# Fitting an antibody to an alanine-rich helical surface

A surface rich in alanine gives an antibody little to grip. Its small methyl groups must be covered closely, while the backbone and polar side chains among them need hydrogen-bond partners once water is pushed away. This was the problem posed by a site on an antibiotic biosynthesis monooxygenase from Actinomycetota, where a helical stretch runs into a proline-containing loop.

Target sequence: MIIIHGWADIEPARRDEVAEAAVALEAKSLTEPGNIHYGLSWSVERPNRLCLIEVWTDAAAHHAHTEEANVRAFSQLAAASCVEPPTFERYEGQPTS

Starting antibody Fv: VH: DVQLQESGPSLVKPSQTLSLTCSVTGDSITNADWSWIRKFPGNRLEYMGYVSYNGKIFYNPSLKSRISITRDTSKNQYYLDLNSVTTEDTATYYCANDFDPYWGQGTLVTVSA VL: DIVLTQSPATLSVTPGNSVSLSCRASQSIYYVLHWYQQKSHESPRLLIKFASELESGIPSRFSGSGSGTDFTLSINSVETEDFGMYFCQQTRELPHTFGGGTKLEIK

The two are predicted to dock like this:
């Protein structure tokens, strides 16, 4: 499985616009081939930090997701709305239980 | 790779509509956001607007209701219409991909009586 | 609209020397600034995105720095192919805007 973990600190004035786009992104991503999980959330202690967790069956499924126009559009909106560049980390793994 | 090509008239009379076509090859226009940008004499660049991957539109407020951007997904083309042109609309017009930095070669449109 | 002010308007340099080009924004755009090169009769070419990220295929003698309102494009050891116009662009908010440009010319 492929796991993507990331976060972005969103400028407060853009929080609502980003949140609306994030809801749409999550809903669509959950329908995509090979998606196991797709979750966007706000950090409890950092209310303007948007957090992302993705789980995909394999790298091909994740790669296909990154090529989707709505994903690229969201990435552009997020980059334009962040106070500093977003962070993303990629892992390979399997659930242990 | 993605290529963009502008086409249309090089001369337009004042008060008429300037109409340009951008032909896209190498990818579907439903896979990116597509913009029009113009460069005036004296090197000033202006972002005119875009049509999104899903057909949503943005127009620069400086162009008010004069601008229209449309697309035809079956032809893999998108279009610019600029109404009621004046000599101040003389510029080189570029089509561009807003997701990847692909620009067309540009087409000079002169507005002259 | 966010105004981008580029300076100097013209920069004369002997090949082999290094230069820095300035772009100043009328309000904070954080890091959301891009640098383009445009030679005569060519389309703009992206050099640097998001203030400091070198675009694929661009020589490493180009680098970008800055944040907030003040940004710099640096060219180490200018080559003859580097002469032309340089524009900054912000995509922090719509409408996207460009600077007025800096002409880099041979001294």
């Amino acid at each position: 499985m492929i796991i993507i973990h990331g976060w972005a600190d969103i400028e407060p004035a853009r929080r609502d616009e980003v949140a609306e786009a994030a809801v749409a992104l999550e809903a669509k991503s959950l329908t995509e081939p090979g998606n196991i999980h797709y979750g966007l959330s706000w950090s409890v202690e950092r209310p303007n930090r948007l957090c992302l967790i993705e789980v995909w069956t394999d790298a091909a499924a994740h790669h296909a997701h990154t090529e989707e126009a709505n994903v690229r559009a969201f990435s552009q909106l997020a980059a334009a709305s962040c106070v500093e560049p977003p962070t993303f980390e990629r892992y390979e793994g399997q659930p242990t239980s | 790779d993605v290529q963009l090509q502008e086409s249309g008239p090089s001369l337009v009379k004042p008060s008429q509509t300037l109409s340009l076509t951008c032909s896209v090859t190498g990818d579907s226009i439903t896979n990116a956001d597509w913009s029009w940008i113009r460069k005036f004499p004296g090197n000033r660049l202006e972002y005119m607007g875009y049509v999104s991957y899903n057909g949503k539109i943005f127009y620069n407020p400086s162009l008010k209701s004069r601008i229209s951007i449309t697309r035809d997904t079956s032809k893999n083309q998108y279009y610019l219409d600029l109404n009621s042109v004046t000599t101040e609309d003389t510029a080189t017009y570029y089509c561009a991909n807003d997701f990847d930095p692909y620009w067309g070669q540009g087409t000079l449109v002169t507005v002259s009586a | 609209d966010i105004v981008l002010t580029q300076s100097p308007a013209t920069l004369s340099v002997t090949p082999g020397n290094s230069v820095s080009l300035s772009c100043r924004a009328s309000q904070s755009i954080y890091y959301v600034l891009h640098w383009y090169q445009q030679k005569s009769h060519e389309s703009p070419r992206l050099l640097i995105k998001f203030a400091s990220e070198l675009e694929s295929g661009i020589p490493s003698r180009f680098s970008g720095s800055g944040s907030g309102t003040d940004f710099t494009l640096s060219i180490n050891s200018v080559e003859t192919e580097d002469f032309g116009m340089y524009f900054c662009q912000q995509t922090r908010e719509l409408p996207h805007t460009f600077g007025g440009g800096t002409k880099l010319e041979i001294k």

All structures and effects described here were computed rather than measured, with each effect drawn from a model's rating of the predicted interface. Residues are numbered sequentially along each chain.

At the start, heavy-chain Tyr53 and Phe99 lay along the target's helical stretch from Ala69 to Gln76, and heavy-chain Asp100 formed a salt bridge with target Arg72. The light chain covered the target from Ala79 to Pro85, and light-chain Arg92 paired with target Glu11. Each step edited the incumbent, the best design so far, and was judged against it.

## The two ends of the site

Step 1 combined heavy-chain T30F and Y53M. Thr30, in CDR-H1, had only grazed target Ala69, whereas Tyr53, in CDR-H2, had rested against target Ala69, Asn70 and Ala73. The predicted effect was negative, and the starting design remained the incumbent. Neither new side chain found a lasting contact, the antibody shifted, and light-chain Tyr30 lost its hold on target Glu11. A flexible methionine may cover this shallow patch less well than a ring, although the edits were not tested separately.

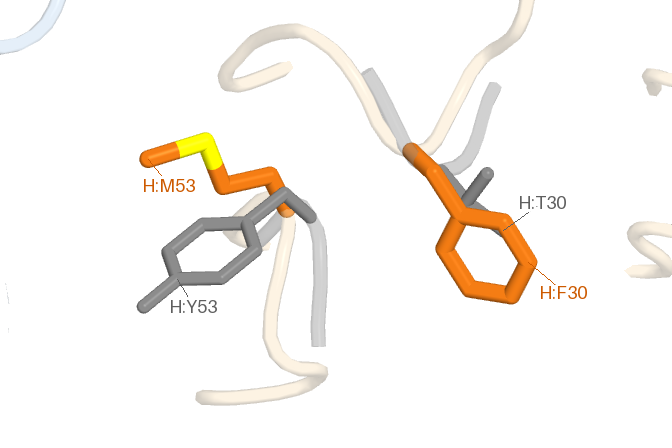
Heavy-chain Y53M and T30F, with old side chains gray and new ones orange; target residues, blue in other close-ups, are too distant to be drawn. Throughout, dashed lines are the polar contacts of just the one model drawn; a bond that most other predictions lack is treated as absent in the text.

Step 2 paired light-chain Y31W and H96Y. Tyr31, in CDR-L1, had hydrogen-bonded to the backbone of target Ala79 and lain against that residue and the target loop from Cys82 to Pro85. His96, in CDR-L3, had no stable contact. The variant ranked better and became the incumbent, carrying both edits forward.

Light-chain Trp31 gave up the hydrogen bond but covered target Ala79, Cys82, Glu84 and Pro85, while Tyr96 merely brushed target Gln76. Light-chain Arg92 now bonded to the backbone of target Ala79, and the backbone of heavy-chain Phe99 bonded to target Arg72, though some other light-chain contacts lapsed. The broad indole ring plausibly suited the loop's backbone and proline, but Tyr96 may also have contributed.

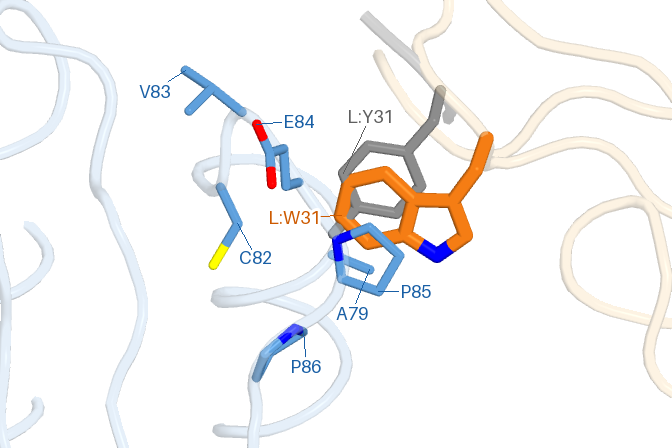
Light-chain Y31W beside target Ala79 and the loop from Cys82 to Pro86.

## CDR-H3 and the middle of the helical stretch

Step 3 introduced heavy-chain D98E and F99Y with light-chain F50Q. In CDR-H3, the backbone of Asp98 had hydrogen-bonded to target Gln76, and Phe99 had nestled among target Ala69, Arg72, Ala73 and Gln76. Phe50, in CDR-L2, had covered target Ala79. This design scored below the incumbent. Glu98 and Gln50 hardly reached the target, and Tyr99 kept its packing only against target Arg72 and Ala73. Added polarity probably fitted the alanine surface poorly, and the longer acid may have disturbed CDR-H3.

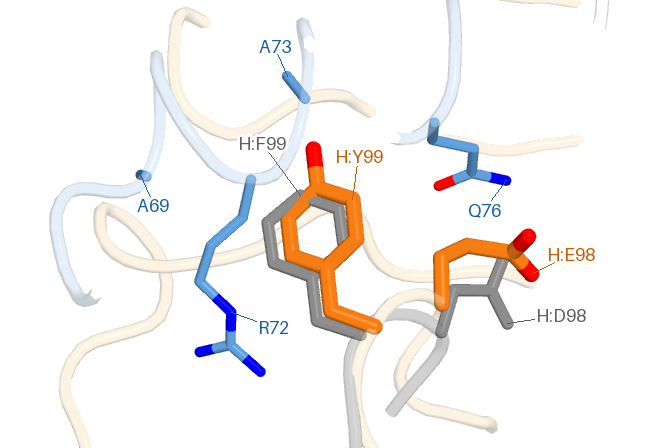
Heavy-chain F99Y and D98E with target Ala69, Arg72, Ala73 and Gln76.

In step 4, the edits were heavy-chain N31I and D98S. Asn31, in CDR-H1, had skimmed target Ala69, and Asp98 had supplied the backbone bond to target Gln76. The result was a poorer predicted binder. Ile31 settled against target Lys28 and Asn70 in a shifted pose, while Ser98 had no steady partner and heavy-chain Tyr53 left its helical patch. Serine has the same backbone atoms as aspartate, so the lost bond suggested a change in loop shape or placement, which either edit could have caused.

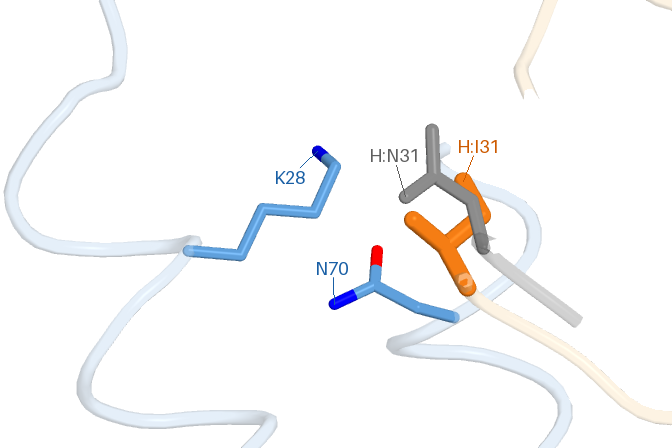
Heavy-chain N31I with target Lys28 and Asn70.

Step 5 joined heavy-chain T30F, at the fringe near target Ala69, to heavy-chain F99Q, which replaced the ring lying between target Ala69 and Gln76. The pair was predicted to be very harmful. The antibody could no longer be placed with confidence, so no new contacts could be read. Loss of a central hydrophobic ring was a likely cause, but a cost from Phe30 could not be excluded.

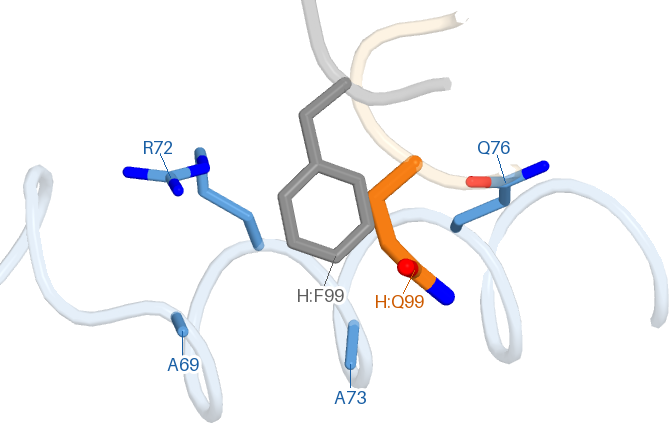
Heavy-chain F99Q with target Ala69, Arg72, Ala73 and Gln76.

## CDR-L1 and CDR-H2 on the flanks

Step 6 made heavy-chain Y53F together with light-chain Y30G and W31Y. Tyr53 had covered target Ala69, Asn70 and Ala73. In CDR-L1, Tyr30 had hydrogen-bonded to target Glu11 and leaned on target Val83, next to Trp31 on the target loop. The variant ranked far worse and yielded no reliable pose. Since tyrosine had been accommodated at light-chain position 31 in the starting design, suspicion fell more on Gly30, which removed a side chain and probably loosened the loop.

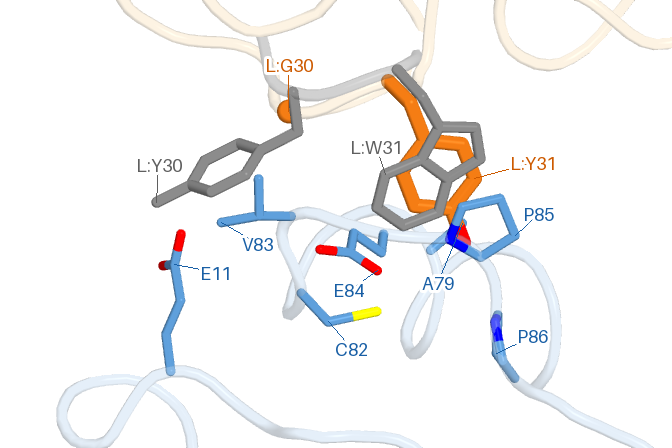
Light-chain W31Y and Y30G with target Glu11, Ala79 and Cys82 to Pro86.

Step 7 rewrote three neighbors through light-chain Y30I, W31M and V32F. Tyr30 had engaged target Glu11 and Val83, Trp31 the target loop, and Val32 target Ala79. The predicted effect was strongly negative, and the binding geometry was left uncertain. All the replacements were hydrophobic, which suggested that greasiness alone was insufficient here. Isoleucine offers no side-chain hydrogen bond, methionine lacks a flat face, and phenylalanine may have crowded the valine's space.

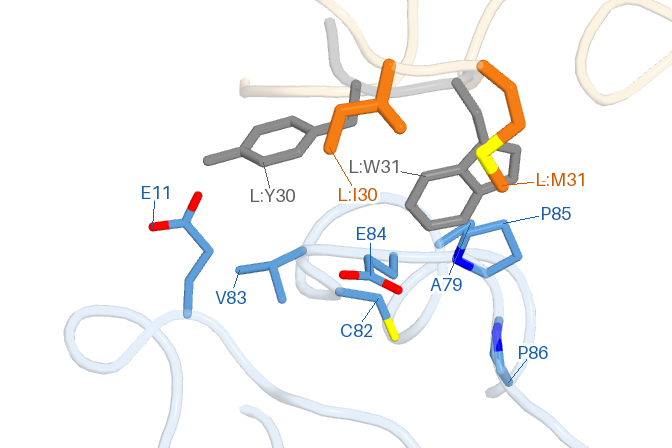
Light-chain W31M and Y30I near target Glu11, Ala79 and Cys82 to Pro86.

Step 8 altered both flanks, with heavy-chain Y53R at the ring over target Ala69, Asn70 and Ala73, and light-chain W31M at the ring over the target loop. It scored far below the incumbent. No dependable complex emerged, perhaps because both ends lost their aromatic cover together. The new arginine might also have been repelled by nearby target Arg72.

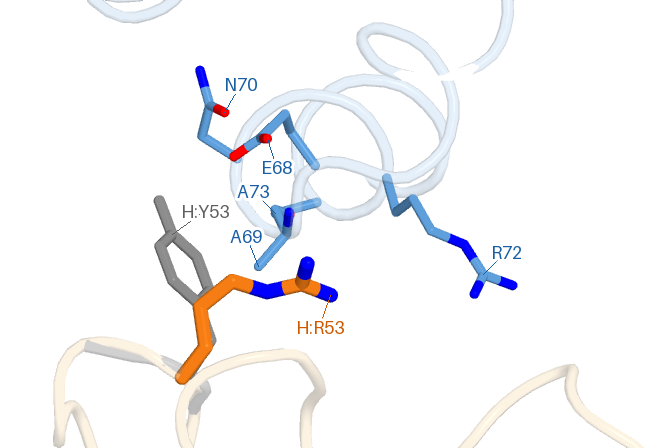
Heavy-chain Y53R with target Glu68, Ala69, Asn70, Arg72 and Ala73.

Step 9 removed two hydroxyl groups through heavy-chain Y53F and light-chain Y30F. Tyr53 had packed against the target helix, while Tyr30 had bonded to target Glu11 and touched target Val83. This was a much poorer predicted binder. The antibody moved, taking Phe53 to target Ala21 and Ala24, leaving Phe30 scarcely in reach of target Val83, and breaking the CDR-H3 backbone bonds to target Arg72 and Gln76. The hydrogen bond to target Glu11 may have helped set the antibody's orientation, though either hydroxyl could have mattered.

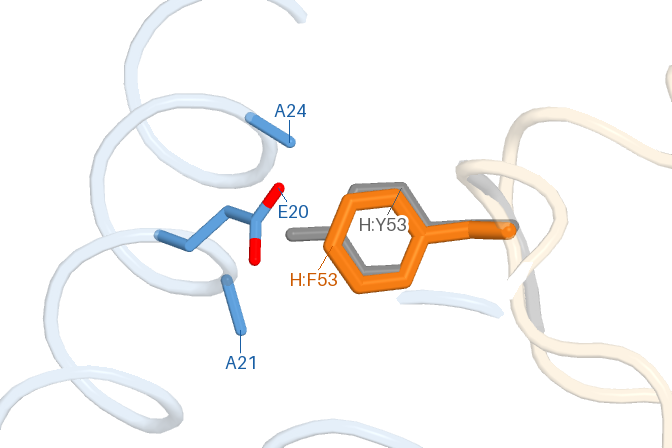
Heavy-chain Y53F with target Glu20, Ala21 and Ala24.

## Around the target's alanines

Step 10 combined heavy-chain Y53D with light-chain F50W. Tyr53 had covered the patch around target Ala69 and Ala73, and Phe50 had met target Ala79. The design ranked far worse, with no trustworthy placement. A short, charged aspartate is costly to bury against methyl groups, and tryptophan may have been too bulky at its position, but neither explanation could be checked against contacts.

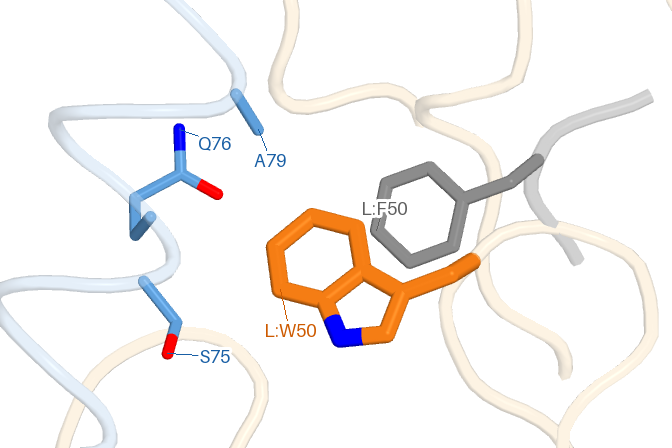
Light-chain F50W with target Ser75, Gln76 and Ala79.

Step 11 brought together heavy-chain A32S and Y53F and light-chain L94D. Ala32, in CDR-H1, had lightly touched target Ala69, on the patch covered by Tyr53. Leu94, in CDR-L3, had no regular partner on the target. These edits were predicted to be harmful. Yet Phe53 retained target Ala69, Asn70 and Ala73, Ser32 stayed marginal, and Asp94 remained unengaged, so the contacts did not explain the decline. They did show that phenylalanine could occupy the tyrosine's place, hinting that the larger losses in steps 6 and 9 involved light-chain Tyr30.

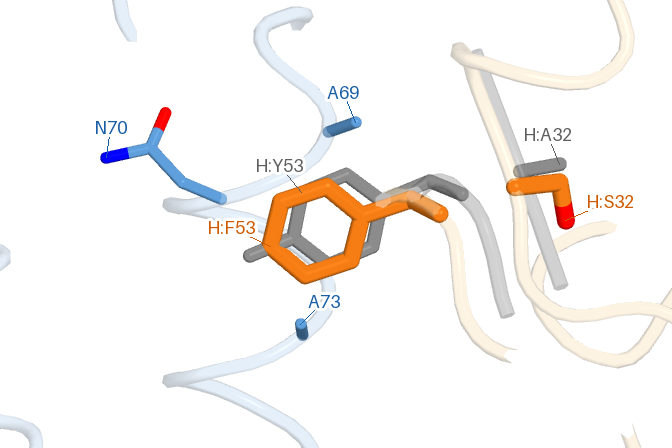
Heavy-chain Y53F and A32S with target Ala69, Asn70 and Ala73.

Step 12 consisted of heavy-chain D33G and F99L. Asp33, in CDR-H1, had just reached target Gln76, and Phe99 had lain among target Ala69, Arg72, Ala73 and Gln76. The predicted effect was large and negative, and no pose was convincing. Leucine preserved hydrophobicity but perhaps could not match the ring's reach along the helix, while glycine may have made CDR-H1 too mobile.

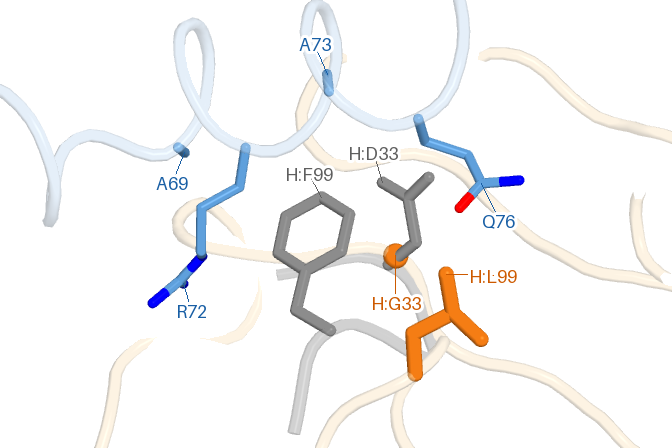
Heavy-chain F99L and D33G with target Ala69, Arg72, Ala73 and Gln76.

## The target's proline loop and Gln76

Step 13 applied light-chain W31K and F50I. Both original rings had touched target Ala79, with Trp31 extending over target Cys82, Glu84 and Pro85. The variant scored far below the incumbent and had no well-defined position on the target. Although lysine could in principle pair with target Glu84, any such attraction apparently failed to make up for the missing rings.

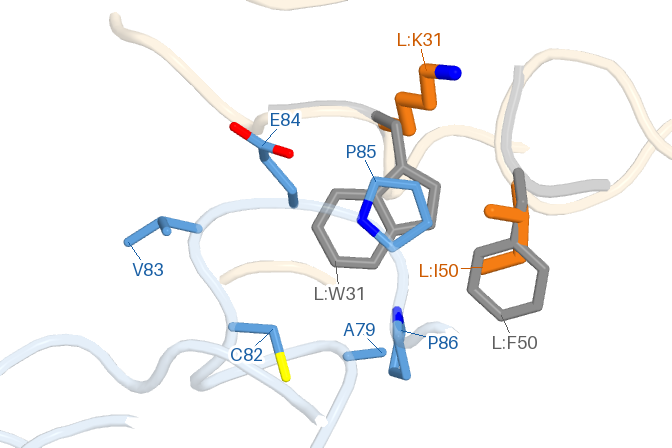
Light-chain W31K and F50I with target Ala79 and Cys82 to Pro86.

Step 14 combined heavy-chain D98I with light-chain Y30H and W31V. The old residues had provided, respectively, the backbone bond to target Gln76, the hydrogen bond to target Glu11 and the cover over the target loop. Together, the edits were predicted to be severely harmful. The pose was again unresolved. Histidine and valine may have been too short to preserve the CDR-L1 contacts, and isoleucine may have reshaped CDR-H3.

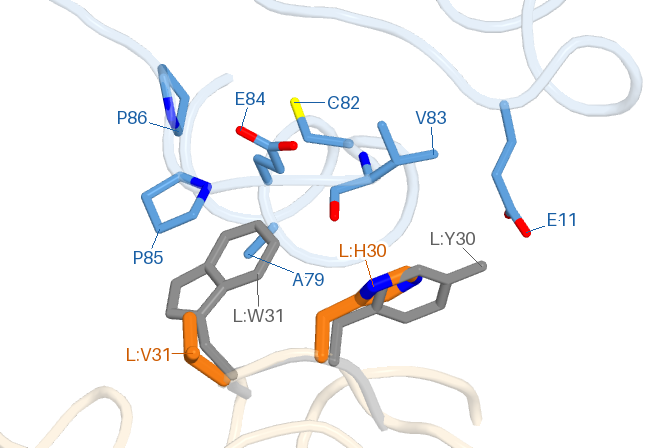
Light-chain W31V and Y30H with target Glu11, Ala79 and Cys82 to Pro86.

Step 15 made heavy-chain I29V, D33N and P101M. Asp33 had been in faint contact with target Gln76, while Ile29 in CDR-H1 and Pro101 in CDR-H3 had no persistent target contacts. This design ranked better and became the incumbent with all three edits.

Heavy-chain Asn33 now hydrogen-bonded to target Gln76, whereas Val29 and Met101 still made no steady contact. Light-chain Tyr30 regained its packing against target Glu11, and light-chain Phe50 lost its packing against target Ala79. A neutral amide can both donate and accept hydrogen bonds and is cheaper to bury than a carboxylate, which made Asn33 a plausible contributor. The other edits could still have acted through loop shape.

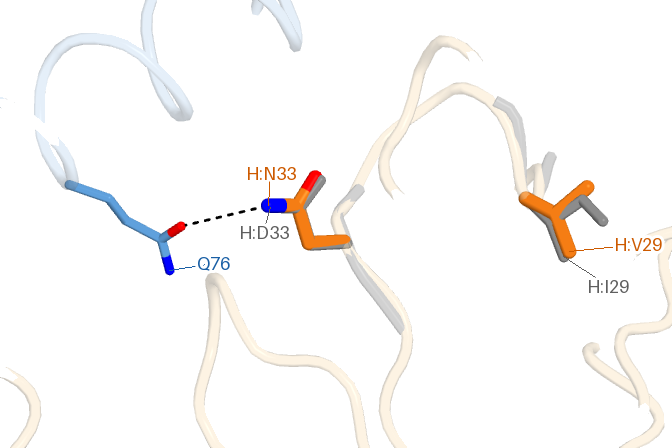
Heavy-chain D33N and I29V with target Gln76.

## The interface as a whole

The design from step 15 was the best overall and ranked far better than the start. It carried light-chain Y31W and H96Y and heavy-chain I29V, D33N and P101M.

Final antibody Fv: VH: DVQLQESGPSLVKPSQTLSLTCSVTGDSVTNANWSWIRKFPGNRLEYMGYVSYNGKIFYNPSLKSRISITRDTSKNQYYLDLNSVTTEDTATYYCANDFDMYWGQGTLVTVSA VL: DIVLTQSPATLSVTPGNSVSLSCRASQSIYWVLHWYQQKSHESPRLLIKFASELESGIPSRFSGSGSGTDFTLSINSVETEDFGMYFCQQTRELPYTFGGGTKLEIK

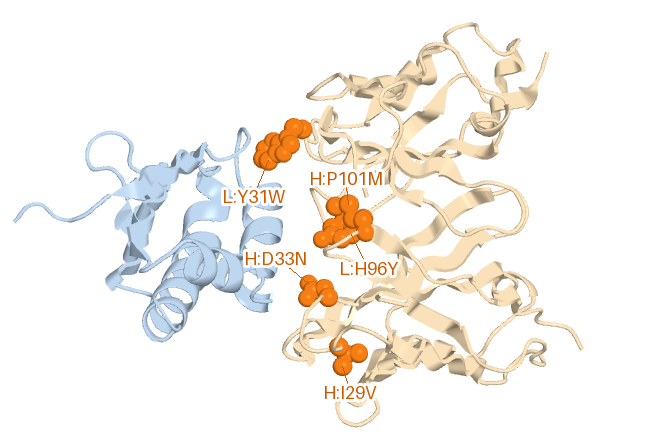
The whole final complex, with the target pale blue, the antibody pale orange and side chains that differ from the start as orange spheres.

The predictions favored flat aromatic side chains over this target's small residues: heavy-chain Tyr53 and Phe99 along the helix, and light-chain Trp31 across target Ala79 and the loop out to Pro86. They also favored partners for the polar groups nearby. Heavy-chain Asn33 and the backbone of heavy-chain Asp98 served target Gln76, and light-chain Tyr30 offered a hydrogen bond to target Glu11. The salt bridges from heavy-chain Asp100 to target Arg72 and from light-chain Arg92 to target Glu11 were present in the final model, though neither residue was ever edited.

Because every step changed several residues, these preferences were inferred from combinations. Within that limit, the predictions argued against trading the contacting rings for charged, small or aliphatic side chains, and against replacing heavy-chain Asp98. Even exchanges between phenylalanine and tyrosine at the contacting positions appeared only in poorer predicted binders.